The target is a WYL domain-containing protein from Brevibacillus, or possibly a single domain of it: MSKQLQRAIARKEQIQIIYLGRTGEATQRIIRPLELAGDRLKAYCLTRKAPRVFAISNILAIQPVVSMRVV

The site spans strands (Y19, R29, A37, R40, K42, P51 to V53), loops (G21 to T23, D39, R48) and helical N58.

The starting binder is an antibody Fv: VH: EVQLVESGGGLVQPGGSLRLSCATSGFTFSSYWMSWVRQAPGKGLVWIGEVGPGGGLTNYTPSLKDQFTISRDNAKNTLYLQMNSLRAEDTAVYYCTRVSYPEDDDLIIWLEYWGQGTLVTVSS VL: DIQMTQSPSSLSASVGDRVTITCRASQDIWKQLNWYQQKPGKAPKLLIYYADSLQSGVPSRFSGSGSGTDFTFTISSLQPEDIATYYCQQSYSKIPTFGQGTKLEIK

Modelled complex:
Amino acid sequence: MSKQLQRAIARKEQIQIIYLGRTGEATQRIIRPLELAGDRLKAYCLTRKAPRVFAISNILAIQPVVSMRVV
Amino acid sequence: EVQLVESGGGLVQPGGSLRLSCATSGFTFSSYWMSWVRQAPGKGLVWIGEVGPGGGLTNYTPSLKDQFTISRDNAKNTLYLQMNSLRAEDTAVYYCTRVSYPEDDDLIIWLEYWGQGTLVTVSS
Amino acid sequence: DIQMTQSPSSLSASVGDRVTITCRASQDIWKQLNWYQQKPGKAPKLLIYYADSLQSGVPSRFSGSGSGTDFTFTISSLQPEDIATYYCQQSYSKIPTFGQGTKLEIK
Repeated sequence: MSKQLQRAIARKEQIQIIYLGRTGEATQRIIRPLELAGDRLKAYCLTRKAPRVFAISNILAIQPVVSMRVV
Repeated sequence: EVQLVESGGGLVQPGGSLRLSCATSGFTFSSYWMSWVRQAPGKGLVWIGEVGPGGGLTNYTPSLKDQFTISRDNAKNTLYLQMNSLRAEDTAVYYCTRVSYPEDDDLIIWLEYWGQGTLVTVSS
Repeated sequence: DIQMTQSPSSLSASVGDRVTITCRASQDIWKQLNWYQQKPGKAPKLLIYYADSLQSGVPSRFSGSGSGTDFTFTISSLQPEDIATYYCQQSYSKIPTFGQGTKLEIK
């Protein structure tokens, strides 16, 4: 988990996460991870166009975004 | 209109137990996280803990975890605080709150609605 | 636990004055900070969430700013009804903590 996030930060990549929120339901989020600090992930949320904080312990899975050739 | 009404406060002897209730109306109770906060006379605010919509998920201030239990009855739209082994330092006004957070970011939380509070006095 | 320290602990100001209250976190909490107003004998009321977002129905003379460890709450033009104690509260950790409060009086 942590190595995937560190790689995405270094490469300025978008990733898709499965995130367990307060409702107890898992949801998909598309984010650009920015910074790791302990159990916290600062990321840019593409849906809201704003920074968000995620609990790393609540990230159930990381999936690649379907191949996008970004220039 | 969102309403939160605490009850069950009163005078209790040290070592005693008390259960507080928070009756709710004006919203779908079973959809929200609920919380308890207390304030000793002339002092600041202390977060006690919270319970999730289904009643199974809880978080507590660690120093209070062994003494307090938060529960809810969604059929009665009521939040509870069970307090055990009470001491003089537990004398406070106890507030029921509804937790709010943005639609897609559940780590940004705020305590949007508060009840009027109920006073618990722990004294000989 | 994340400690929240408010300054000043109390202050007096005149109607129309600009009032500033600060809140310092013991660690980086990004923007996950809220401000509450508590009038005497009343429950706290949310004014500002996420450091700088004004709650619905709150007058525009109230504002917040900051990120990281240092946060500022401002009343641009003090009104008589603003007599209260003001609290900051972090929501960065699963265990929210409050500042000790700032008591504001109208002189």

Numbering is sequential along each chain, and residues named without a heavy-chain or light-chain label are the target's. Every structure and binding effect here comes from computation, not experiment. In each round, a script makes substitutions in the best design so far.

With heavy-chain D104W and light-chain Y92F, is binding tightened or loosened? The starting design has no reliable pose, so the old residues' contacts are unknown. Tightened, by the look of the prediction, and both substitutions stay. Heavy-chain W104 hydrogen-bonds backbone to backbone with target V53, while light-chain F92 rests against A37 and R40 and bonds to R40 through its backbone. Added hydrophobic surface may help the loops settle, though neither substitution can claim the credit alone.

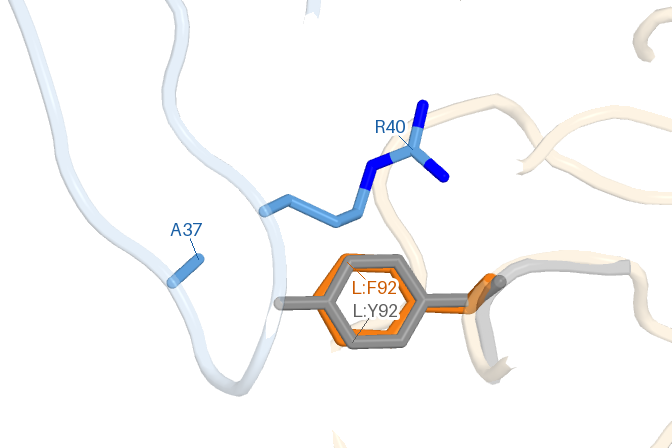
Light-chain Y92F beside target A37 and R40, with the old side chain gray, the new one orange and target residues blue. In every panel, a dashed line is a polar contact in that particular model; the text counts only contacts that most of the models share.

Had the script chosen heavy-chain Y101V and W104D with light-chain F92Y and K94L, would the binder hold on more firmly? Heavy-chain Y101 lies against R22, light-chain K94 hydrogen-bonds to S57 and N58, and the other positions make the contacts just described. No, far less firmly, the model predicts, so the set is dropped. No dependable pose remains. Undoing both earlier substitutions may be enough to explain that.

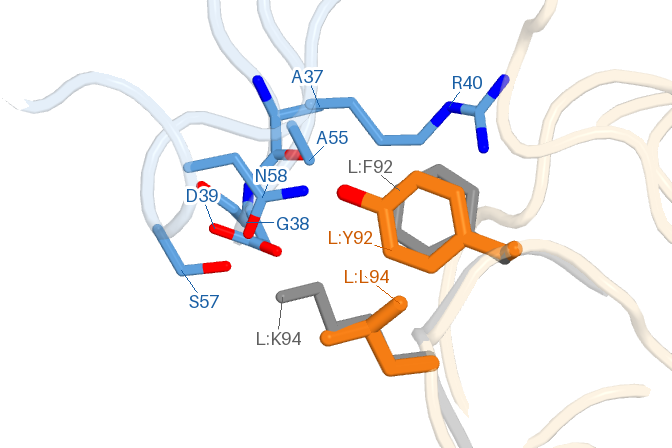
Light-chain F92Y and K94L near target A37, R40, S57 and N58.

Would light-chain D28W and Q32Y hurt how this binder sticks? Light-chain D28 has no lasting target contact, and light-chain Q32 leans on R40. No, they should help, according to the prediction, and both are carried forward. Light-chain W28 covers K42 and V53, while light-chain Y32 presses on V53 and hydrogen-bonds to its backbone. Aromatic rings plausibly suit this patch of valine and lysine hydrocarbon.

The pose also shifts. Heavy-chain W104 trades its V53 bond for packing on R48 and a backbone hydrogen bond to R52. Heavy-chain Y101 gains a bond to the R22 backbone, and heavy-chain D105 loses its R40 salt bridge and V53 contact.

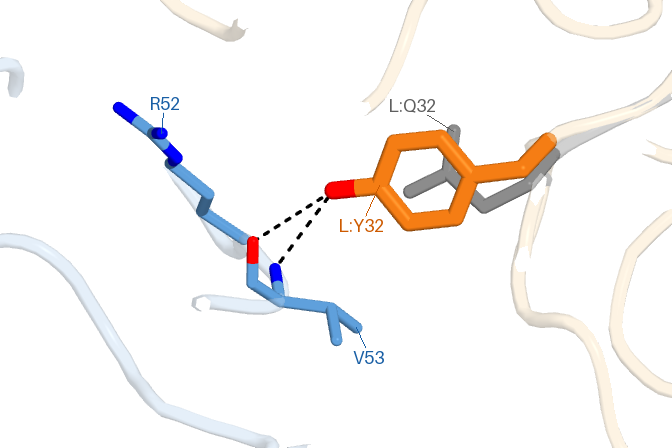
Light-chain Q32Y beside target R52 and V53.

What is your call on heavy-chain Y101Q and L107W with light-chain W30L and Y32D: keep, cut or indifferent? Heavy-chain Y101 holds R22, and heavy-chain L107 nestles against R40, V53 and F54. Light-chain W30 sits on P51, and light-chain Y32 on V53. Cut; predicted binding worsens sharply. The model cannot place the binder reliably. Stripping away aromatic rings probably costs packing, and tryptophan may crowd the leucine's space.

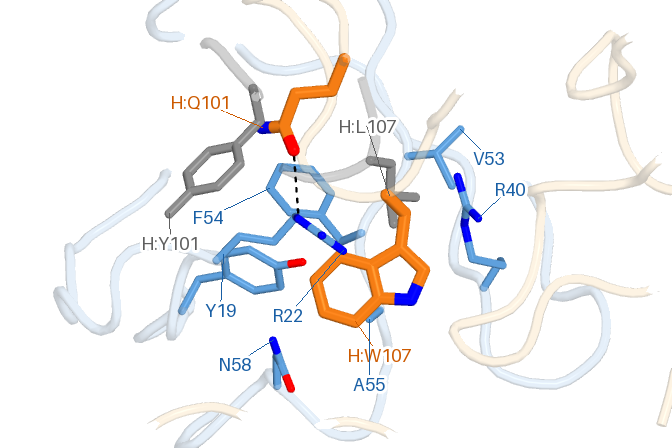
Heavy-chain L107W and Y101Q near target R22, R40, V53 and F54.

Do heavy-chain Y101V and light-chain F92Y tighten or loosen binding? The tyrosine packs on R22 and bonds to its backbone; the phenylalanine contacts R40 and V53, with a backbone bond to R40. They tighten it in the model, and both are retained. Heavy-chain V101 still touches R22, though the hydrogen bond goes, as does one from heavy-chain D106 to the same backbone. Light-chain Y92 keeps the phenylalanine's contacts. The contacts do not explain the gain, but evidently a substitution from a failed set can work in another setting.

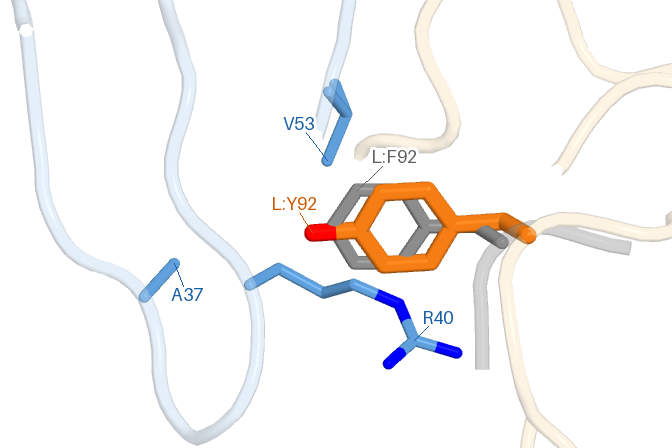
Light-chain F92Y beside target A37, R40 and V53.

Would the grip be firmer with heavy-chain W104D and D105Y? The tryptophan lies against R48 and bonds through its backbone to R52, with which the aspartate forms a salt bridge. No, the predicted grip is much weaker, and the pair is discarded. The pose becomes uncertain. Moving the negative charge along by one residue apparently cannot make up for losing the tryptophan's packing and the original salt bridge.

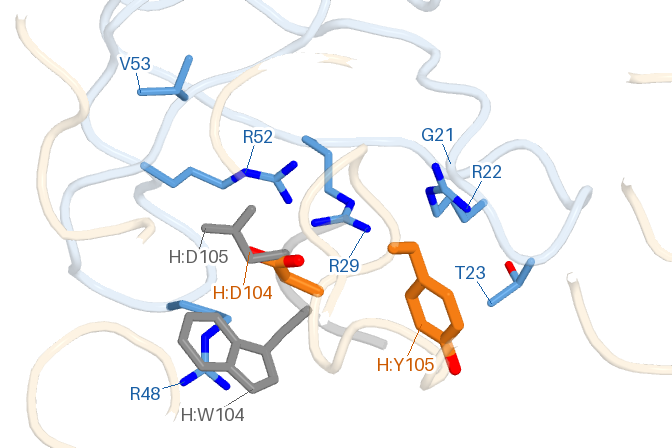
Heavy-chain D105Y and W104D near target R48, R52 and V53.

Would heavy-chain W33Q, E103D, D105E and D106E hurt binding? Heavy-chain W33 packs on R22 and bonds to its backbone, and heavy-chain E103 only grazes R29. Both aspartates form salt bridges with R52, and heavy-chain D106 also hydrogen-bonds to Y19 and fits against Y19, G21 and R22. Yes, they are predicted to hurt badly, and none stays. No clear pose emerges. Charge is conserved, so side-chain length may matter, although losing the tryptophan could equally be responsible.

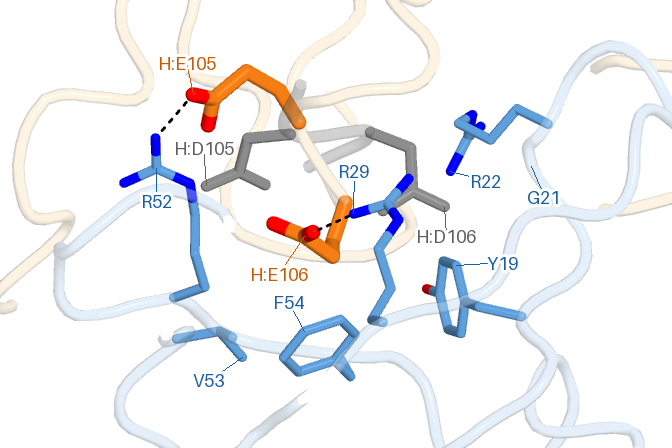
Heavy-chain D106E and D105E near target Y19, R22 and R52.

Keep, cut or indifferent: heavy-chain E103L with light-chain W30S? The glutamate just brushes R29, and the tryptophan rests on P51. Cut; computed binding falls steeply. The binder finds no settled position. Aromatic rings stack well on proline, which serine cannot imitate, though removing an acid near this basic surface may also cost something.

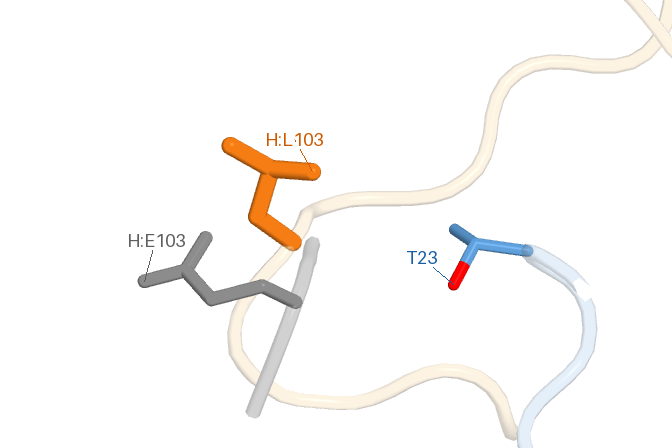
Heavy-chain E103L near target T23.

With heavy-chain D106W and light-chain W30V, Y32S and Y50L, is binding tighter or looser? The aspartate links Y19 and R52, light-chain W30 and Y32 cover P51 and V53, and light-chain Y50 has no regular target contact. Far looser, going by the prediction, so all are rejected. There is no trustworthy pose. A bulky ring replaces a charged anchor while the light chain's contact residues shrink, and either could be damaging.

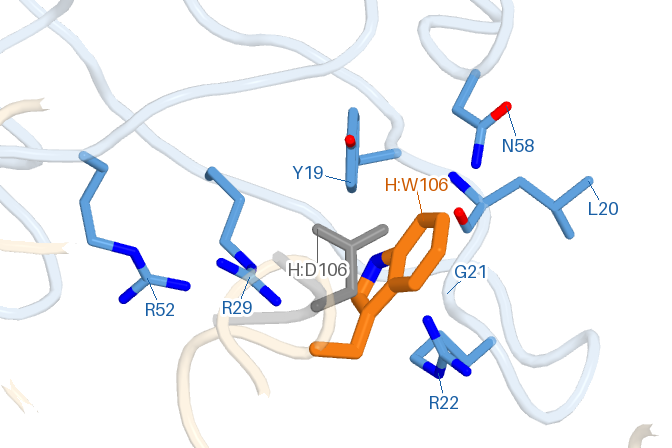
Heavy-chain D106W near target Y19, G21, R22 and R52.

Had the script picked heavy-chain D106N and light-chain S93G, would the binder hold more firmly? The aspartate bonds to Y19 and pairs with R52; the serine hardly reaches R40. No, much less firmly in the model, and the pair is set aside. Here a pose survives. Heavy-chain N106 still fits against Y19, G21 and R22 and bonds to the L20 and R22 backbones, but the salt bridge and Y19 hydrogen bond are gone. Light-chain G93 still only skims R40, and light-chain W30 adds contact with V53. Since asparagine nearly matches aspartate in shape, the missing charge is the likeliest cause.

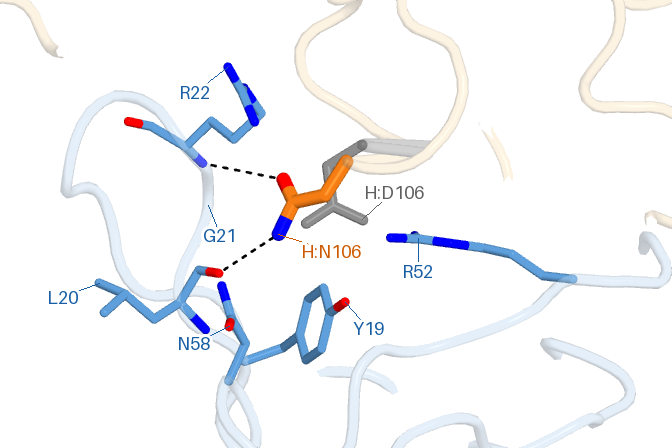
Heavy-chain D106N beside target Y19, L20, R22 and R52.

Would heavy-chain D105V and light-chain Y32S harm binding? The aspartate pairs with R52, and the tyrosine packs on V53 and bonds to its backbone. Yes, the predicted harm is large, so neither is kept. The model offers no convincing pose. Valine cannot form a salt bridge, and serine is probably too short to do the tyrosine's job.

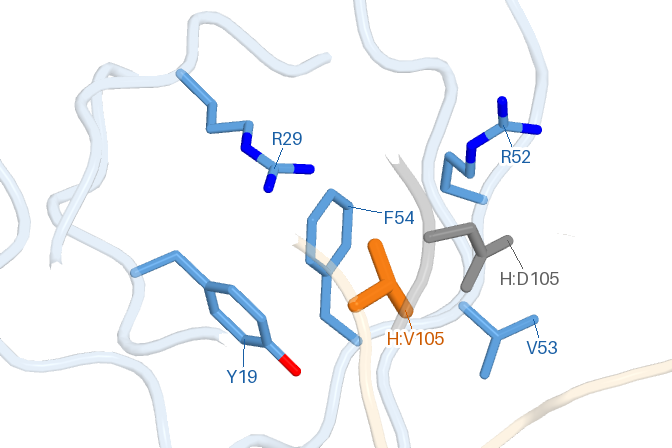
Heavy-chain D105V near target R29, R52 and V53.

What is your verdict on heavy-chain D105E and light-chain Y92R: keep, cut or indifferent? The aspartate sits against R52, and the tyrosine against R40 and V53. Cut; modelled binding is far worse. The binder's placement becomes unclear. The new arginine may be repelled by target R40, and the longer glutamate may misalign the salt bridge.

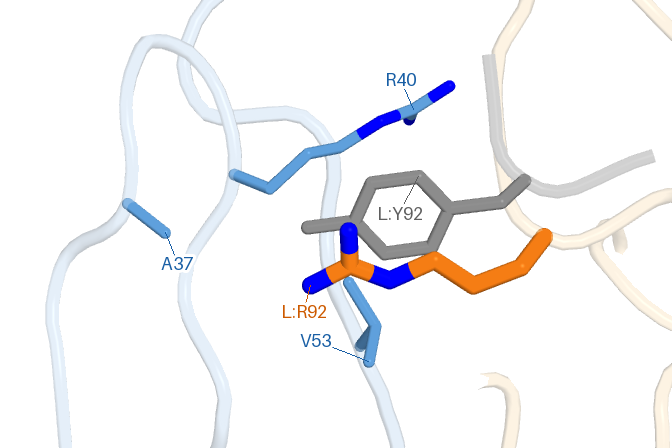
Light-chain Y92R near target A37, R40 and V53.

Do heavy-chain I108S and light-chain K94V tighten or loosen the hold? The isoleucine has no consistent target contact, and the lysine now only brushes D39, R40 and S57. They loosen it greatly, by the look of the prediction, and both go. No reliable pose is found. Such faint contacts do not explain the loss; perhaps these residues support their loops' shapes.

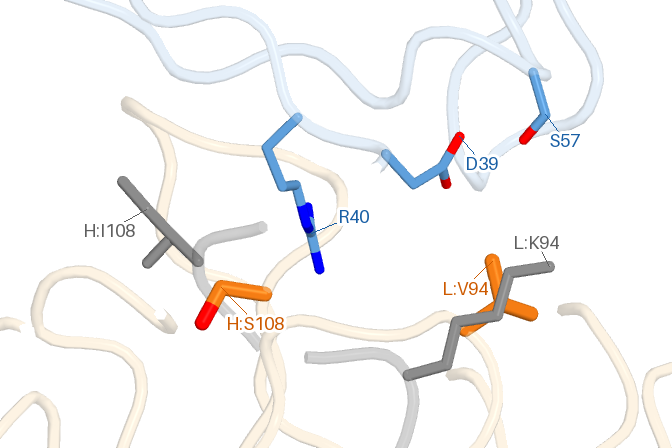
Light-chain K94V and heavy-chain I108S, with target D39, R40 and S57.

Would heavy-chain D105T and D106Y give a firmer hold? Both aspartates pair with R52, and the second also bonds to Y19. No, a far weaker one is predicted, and the aspartates stay. The variant lacks a credible pose. Both replacements can hydrogen-bond, but neither offers the negative charge that R52 seems to need.

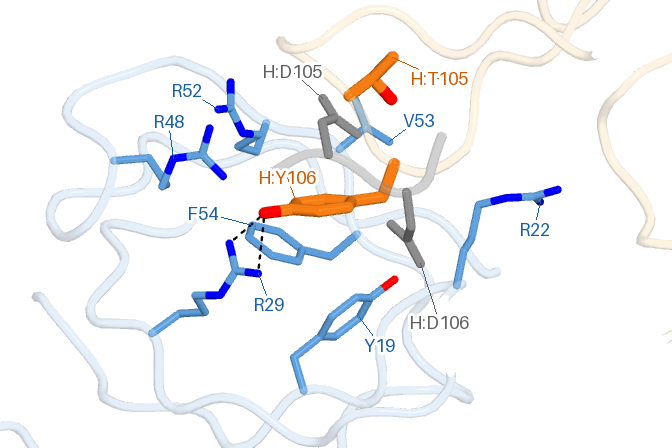
Heavy-chain D106Y and D105T near target Y19, R22 and R52.

Would heavy-chain S31K and V99A with light-chain S93G and P96L hurt how the binder sticks? Heavy-chain V99 grazes R22, light-chain S93 grazes R40, and the others make no steady contact. No, they are expected to help, and all are carried forward. Light-chain G93 now bonds to R40 through its backbone, and heavy-chain D106 regains its bond to the R22 backbone. The other new residues stay clear of the target. Glycine's flexibility may let the loop adjust, though its share is not isolated. Its presence here also strengthens the suspicion that heavy-chain D106N caused the earlier loss.

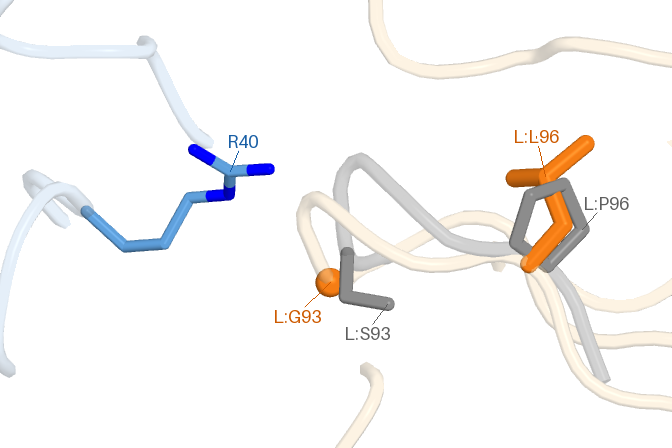
Light-chain S93G and P96L, with target R40.

Keep, cut or indifferent: heavy-chain D106P with light-chain Y32F? The aspartate pairs with R52 and hydrogen-bonds to Y19, N58 and the R22 backbone, while the tyrosine bonds to the V53 backbone. Cut; predicted binding drops heavily. No firm pose remains. Proline removes the charge and constrains the loop, and phenylalanine lacks tyrosine's hydroxyl, so both may contribute.

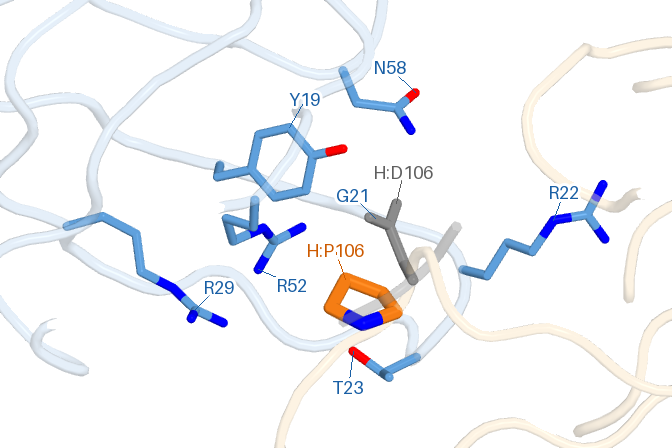
Heavy-chain D106P near target Y19, R22, R52 and N58.

With heavy-chain I109L and light-chain Y92E, is binding tightened or loosened? The isoleucine rests on R22, and the tyrosine on R40 and V53. Greatly loosened, the model suggests, so both are dropped. The pose is again unresolved. Glutamate might look suited to R40, but the ring's packing probably matters more, unless the leucine's different branching is to blame.

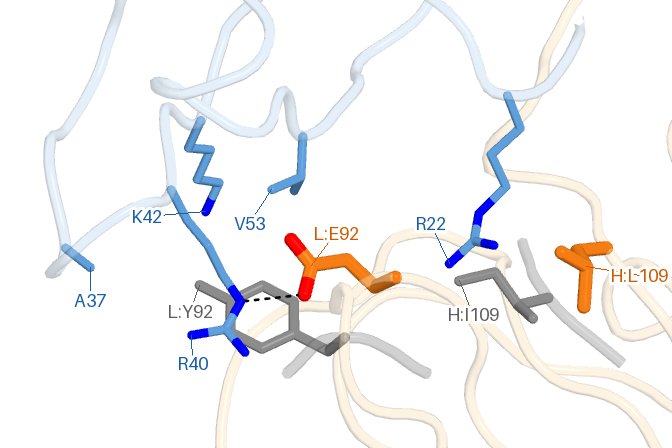
Light-chain Y92E and heavy-chain I109L near target R22, R40 and V53.

The best design overall carries heavy-chain S31K, V99A, Y101V and D104W, with light-chain D28W, Q32Y, S93G and P96L: VH: EVQLVESGGGLVQPGGSLRLSCATSGFTFSKYWMSWVRQAPGKGLVWIGEVGPGGGLTNYTPSLKDQFTISRDNAKNTLYLQMNSLRAEDTAVYYCTRASVPEWDDLIIWLEYWGQGTLVTVSS VL: DIQMTQSPSSLSASVGDRVTITCRASQWIWKYLNWYQQKPGKAPKLLIYYADSLQSGVPSRFSGSGSGTDFTFTISSLQPEDIATYYCQQSYGKILTFGQGTKLEIK

It is predicted to bind far better than the starting design, with moderate confidence in the modelled interface.

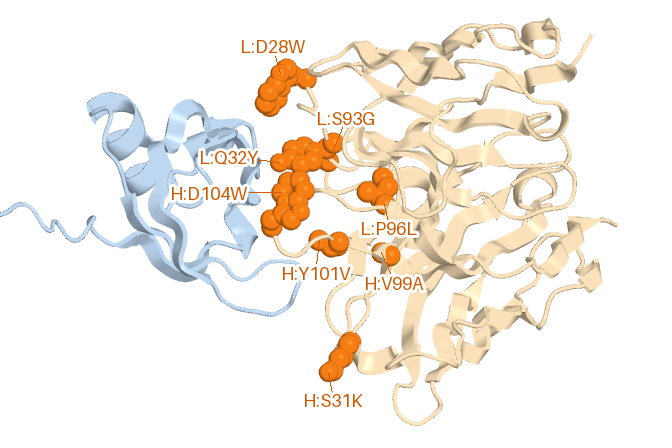
The whole final complex, with the target pale blue, the binder pale orange and side chains that differ from the start as orange spheres.

What does this target want? The predictions favor aspartates at heavy-chain 105 and 106 facing R52, the latter also bonding to Y19, N58 and the R22 backbone. Target R22 is flanked by hydrophobic heavy-chain W33, V101 and I109, with a salt bridge from heavy-chain E50.

Elsewhere they favor broad rings: heavy-chain W104 on R48, light-chain W28 on K42 and V53, light-chain W30 on P51, light-chain Y32 on V53, and tyrosine or phenylalanine at light-chain 92 on R40 and V53. Heavy-chain L107 packs against those same two residues, and light-chain G93 offers its backbone to R40.

The predictions disfavor neutralizing or lengthening the aspartates, shrinking the rings at heavy-chain 104 or light-chain 30 and 32, and placing either charge at light-chain 92. Because substitutions always came in groups, each of these preferences remains an inference.